Interface changes in a minibinder against a Bacteroidota four helix bundle protein

The target is a four helix bundle protein from Bacteroidota.

Target sequence: MRICNLQYLPLHDGTRTTGRLKKYAYRIVKLTDALPNSMVSKIIKGQIIRAGFSAAANYRSACKGYTKKAFASKLAIAFEEIDESVFWLEVIVDIKLVSFTRVELLIREGEELTKILAQSLITANKAAPLRKG

Starting binder sequence: DDSDFSADLLYRLRRLLSFFRKRYRRARRAGDRERQAQRVRDFRVIFQEITETDGVDDGSAPRIFRELLSRLTSD

Every structure and every judgment of binding here comes from computation, with no experimental measurement behind it.

The first variant changes the starting binder with L16F and K22L, and it scores far below that parent. On binder helix 1, L16 rests against target F87, and the phenylalanine extends this contact to target V91 and D94. Binder K22 forms a salt bridge with target E80, which leucine cannot do. Nearby, target D94 trades its salt bridge with binder R12 for one with R15. The added contacts do not make a better design, and neither change is kept.

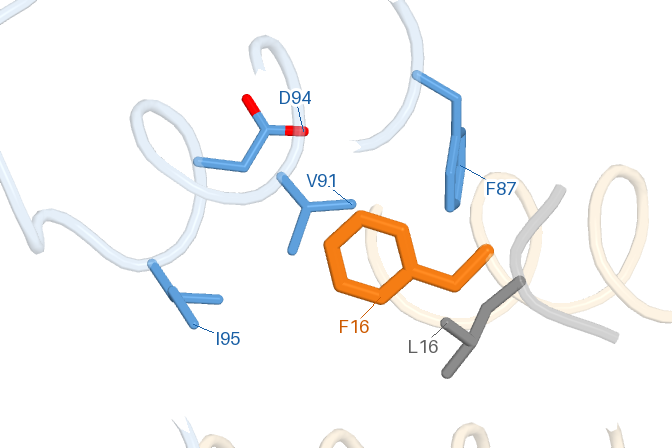
L16F is shown with the old side chain in gray, the new one in orange, and target F87, V91, D94 and I95 in blue. In every panel, a dashed line is a polar contact in that particular model; a bond that most other predictions lack is treated as absent in the text.

The pair F19W and K22V is predicted to be harmful. Binder F19, on helix 1, lies against target E84, F87 and W88, whereas the larger tryptophan loses W88. Valine gives up the salt bridge to target E80, and the bridge from binder R12 to target D94 also disappears. Both variants that remove K22 fare poorly, so its charge may matter, but neither tests it alone. The starting design remains the parent.

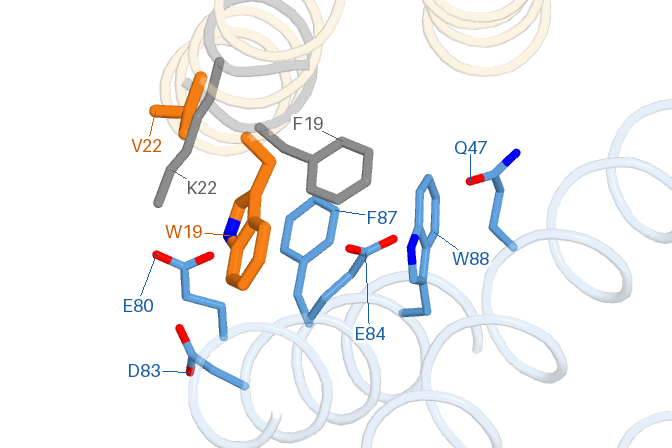
F19W and K22V are shown with target Q47, E80, D83, E84, F87 and W88.

On binder helix 2, V45S with E49L scores far below the parent and is dropped. Binder V45 sits against target M39, V40 and I43, and binder E49 against target V40 and I95. The variant cannot be placed reliably on the target, so its contacts are unknown. A small polar serine is plausibly a poor match for that hydrophobic patch, though the leucine could also be responsible.

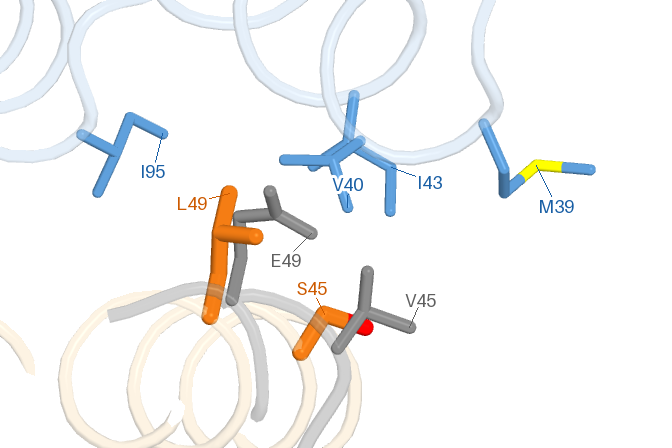
V45S and E49L are shown with target M39, V40, I43 and I95.

R12K, on binder helix 1, scores above the parent. The arginine touches target D94 and forms a salt bridge with it. Lysine keeps the contact without the bridge, while binder R15 now settles against target E90, its existing charge partner. The slimmer side chain may let this part of the helix seat better while staying positive, although the contacts offer only a partial explanation. This variant becomes the parent.

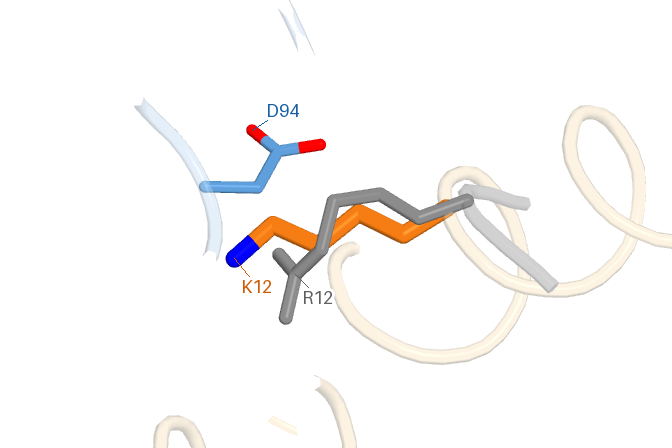
R12K is shown with target D94.

R15F is predicted to be harmful. Binder R15, on helix 1, lies along target F87 and E90 and pairs its charge with E90. Phenylalanine touches target E84 and F87 and has no charge to offer. The contacts of binder F19 with target F87 and binder F20 with target W88 are lost too. Arginine probably suits this spot because it can serve an aromatic and an acidic neighbor at once, and it stays.

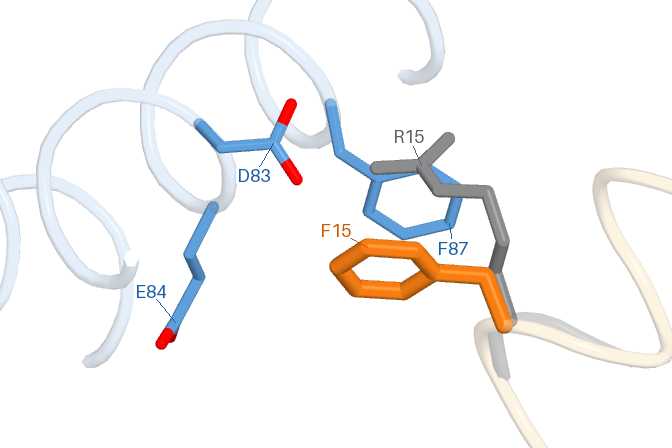
R15F is shown with target D83, E84 and F87, with the old binder laid onto the new pose.

T53V, on binder helix 2, scores about level with the parent. Threonine and valine have nearly the same branched shape, and each touches target I95 and K96. The threonine hydroxyl therefore seems to contribute little here. The change is not carried forward.

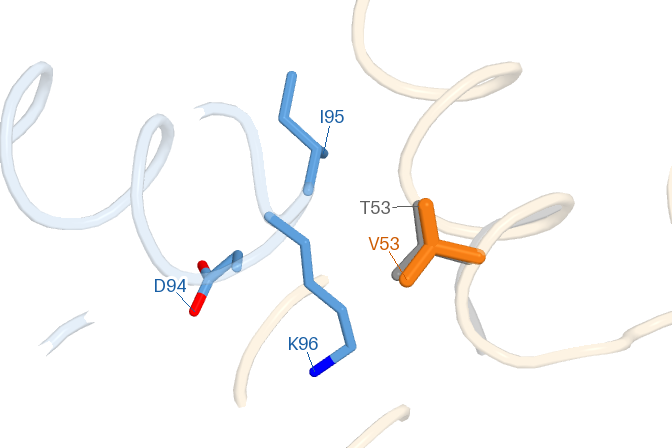
T53V is shown with target D94, I95 and K96.

The change I46V is predicted to be harmless, but brings no gain. On binder helix 2, isoleucine reaches target I44 and W88, while the shorter valine reaches only W88. This suggests that the I44 contact is dispensable when a branched hydrophobic side chain still meets the tryptophan. The parent keeps I46.

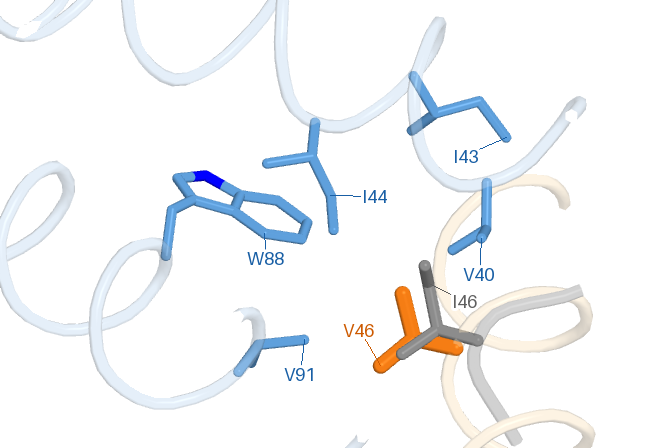
I46V is shown with target V40, I43, I44, W88 and V91.

Together, L16R and R23E on binder helix 1 score far below the parent. Binder L16 only grazes target F87 in the parent, and binder R23 forms a salt bridge with target E84. No dependable arrangement of the complex emerges for the variant. Glutamate would be expected to repel target E84, and arginine brings bulk and charge to a leucine site, so either could contribute. Both are discarded.

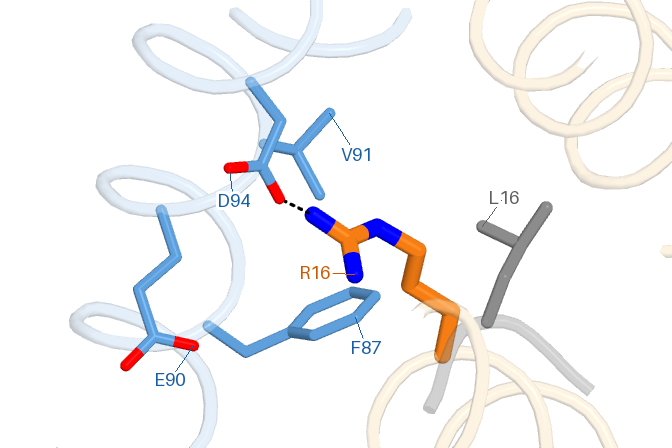
L16R is shown with target F87, E90, V91 and D94.

E49W, on binder helix 2, is predicted to be very harmful. The glutamate lies against target V40 and I95, presumably through the carbon portion of its side chain. With tryptophan, the binder's position becomes too uncertain to assign contacts. The large, rigid ring may simply not fit, even beside hydrophobic partners, and the parent is unchanged.

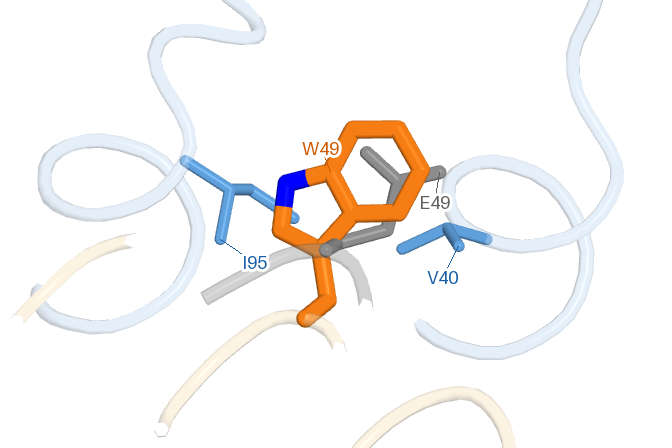
E49W is shown with target V40 and I95.

At the same position, E49V scores below the parent. Valine still touches target V40 and I95, but binder R15 no longer lies against target E90, and binder I46 loses target I44. Since both a small and a large hydrophobic replacement do worse, the flexibility or polar tip of glutamate probably matters. E49 is retained.

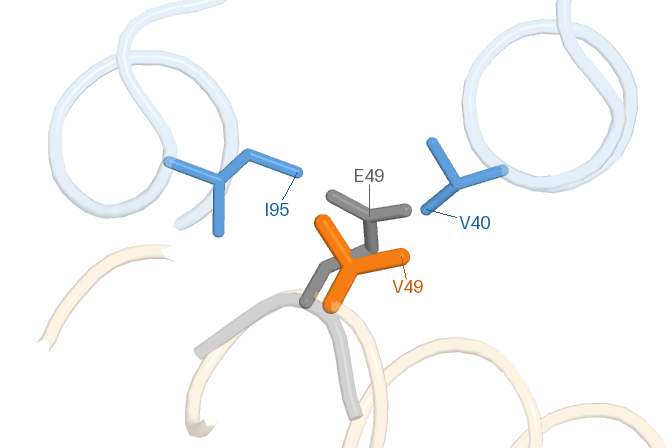
E49V is shown with target V40 and I95.

A variant with R15P on binder helix 1 and R39K on helix 2 scores far below the parent and is set aside. Proline loses the salt bridge to target E90 and only brushes target F87. Binder position 39 makes marginal contact with target Q47 as either arginine or lysine. Proline is the likelier cause, since it removes a charge pair and tends to disrupt helices, but the two changes are not tested separately.

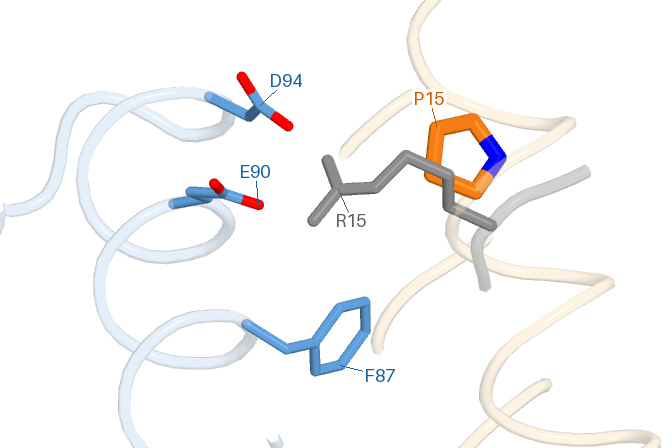
R15P is shown with target F87, E90 and D94.

The prediction for I46M, on binder helix 2, is that it is harmful. Isoleucine contacts target I44 and W88, whereas methionine leaves W88 and lies against target V40, I43 and I44. Binder I50 also loses target I95, and binder R23 comes close to the like charge of target R50. Valine at position 46 keeps target W88 and is tolerated, so reaching that ring may matter more in this pose than spreading over other hydrophobic residues. Isoleucine stays.

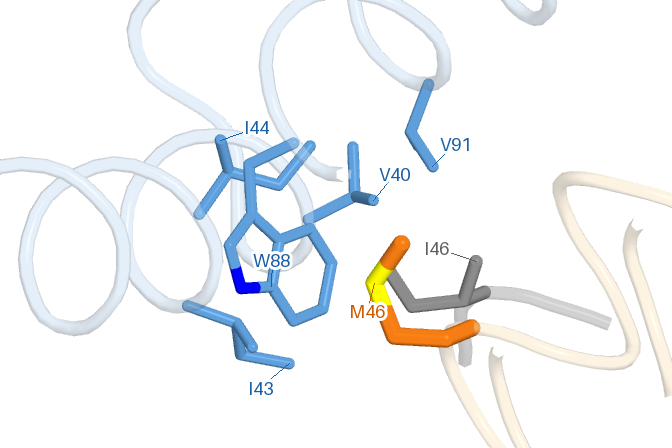
I46M is shown with target V40, I43, I44, W88 and V91.

R23N scores below the parent. This helix 1 arginine forms a salt bridge with target E84, while the short, neutral asparagine finds no consistent partner. Binder R15 also stops resting against target E90. As a lone change, it supports the inference that a long, positive side chain is useful opposite this acidic patch, in keeping with the variant containing R23E. The parent keeps R23.

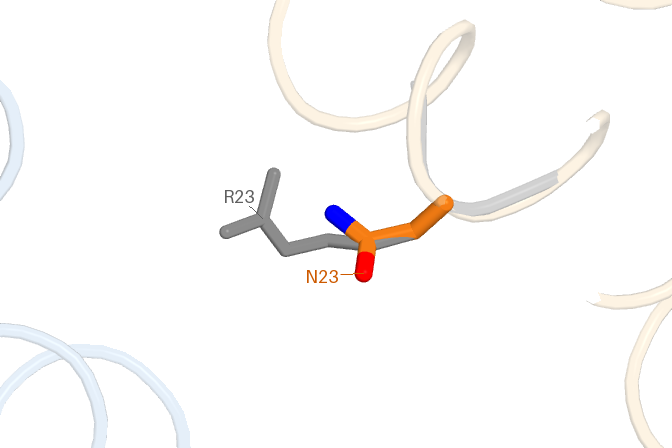
R23N is shown with the old binder laid onto the new pose and no target residue near enough to draw.

L16F on its own is predicted to be very harmful and is not kept. On binder helix 1, a glancing leucine contact with target F87 becomes a fuller aromatic one, while binder R15 loses its close fit against target E90. These small differences do not explain so large a drop. The ring may hinder the seating of the helix, and the result suggests that L16F could have been enough to spoil the first variant.

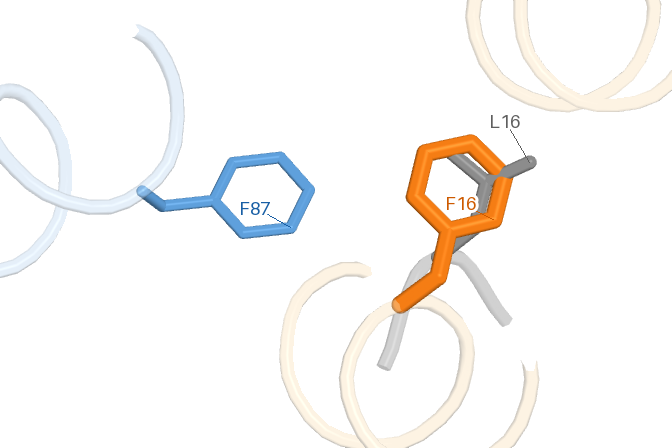
L16F is shown with target F87.

F19L combined with F65Y scores above the parent. Binder F19 contacts target E84, F87 and W88, but the pose shifts in the variant, and leucine sits among target F87, E90, V91 and D94. Other helix 1 residues change partners too. Binder D8 gains a salt bridge to target K96, binder Y11 rests against that lysine, and binder K12 moves from target D94 to I95. Binder R15 leaves target E90 and pairs with D94.

Position 65, on binder helix 3, has no lasting contact with the target as either residue. That makes the smaller side chain at position 19 the more plausible source of the new fit, though no variant isolates it. Both changes are carried into the new parent.

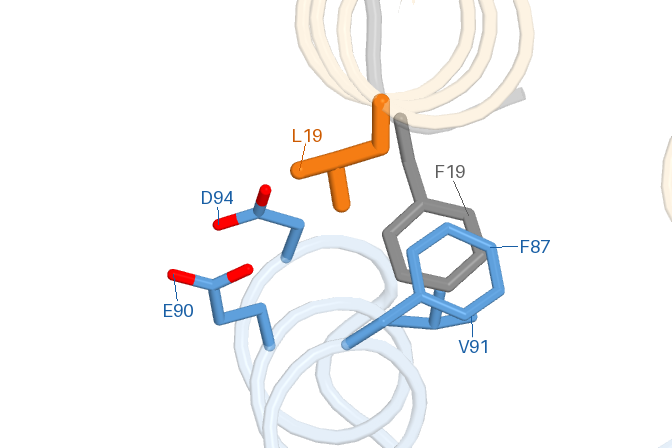
F19L is shown with target F87, E90, V91 and D94, with the old binder laid onto the new pose.

Made on this parent, R15F scores below it. Binder R15 now lies against target D94 and forms a salt bridge with it. With phenylalanine the binder adopts a different pose, placing the ring against target D83, E84 and F87. The change is harmful in both backgrounds, which suggests that pairing with an acidic target residue helps position helix 1. R15 is retained.

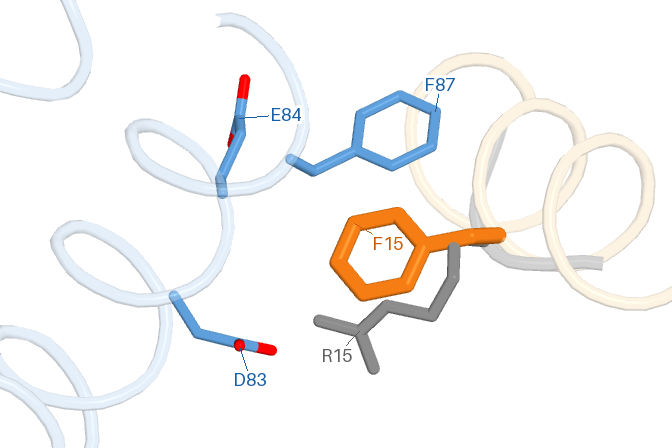
R15F is shown beside target D83, E84 and F87, with the old binder overlaid on the new pose.

K12M is predicted to be very harmful and is dropped. Binder K12 lies against target I95 and K96, while methionine meets target F87, V91 and D94 in a shifted pose. Binder R15 and L16 gain contacts with the target's aromatic residues, but binder D8 and Y11 both lose target K96. A purely hydrophobic side chain may draw helix 1 toward target F87 at the expense of those interactions.

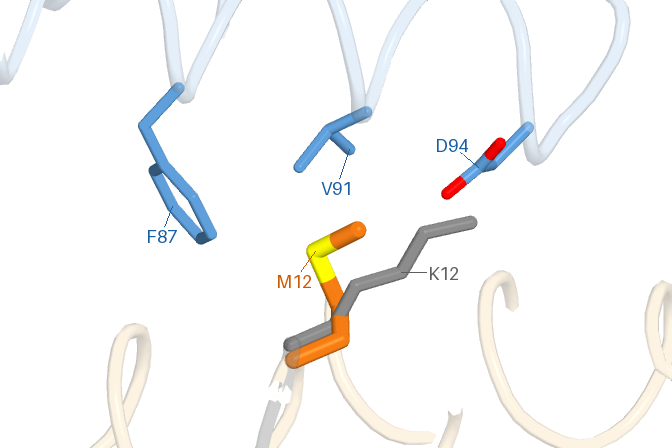
K12M is shown with target F87, V91 and D94, with the old binder laid onto the new pose.

The best design overall carries R12K, F19L and F65Y. It scores far above the starting binder, and its interface is predicted with confidence.

Final binder sequence: DDSDFSADLLYKLRRLLSLFRKRYRRARRAGDRERQAQRVRDFRVIFQEITETDGVDDGSAPRIYRELLSRLTSD

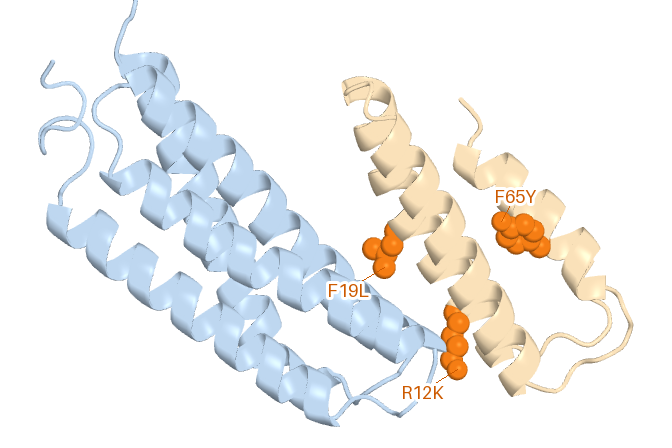
The whole final complex is shown with the target in pale blue, the binder in pale orange, and side chains that differ from the start as orange spheres.

For this target, the predictions favor a hydrophobic center flanked by complementary charges. On binder helix 1, L19 and F20 together cover target F87, W88 and V91. Long positive side chains meet the surrounding acids, with binder R15 pairing with target D94 and binder R23 with target D83 and E84. The final model adds bridges from binder R26 to target D83 and from R39, on helix 2, to target E84, though neither is tested alone. Binder D8, Y11 and K12 gather around target K96, and lysine is favored at position 12 over arginine or methionine.

On helix 2, the predictions favor branched hydrophobic side chains, with binder V45 against target I43 and binder I46 against target V40, while binder D42 rests against target W88. Glutamate is preferred at binder position 49, where in the final model it hydrogen bonds to target S38 and the backbone of M39 and V40. Valine is tolerated at binder positions 46 and 53, at least in the earlier pose. The predictions argue against removing the positive charge at binder positions 12, 15 or 23, enlarging L16 to phenylalanine, putting methionine at 46, or replacing E49 with a hydrophobic residue.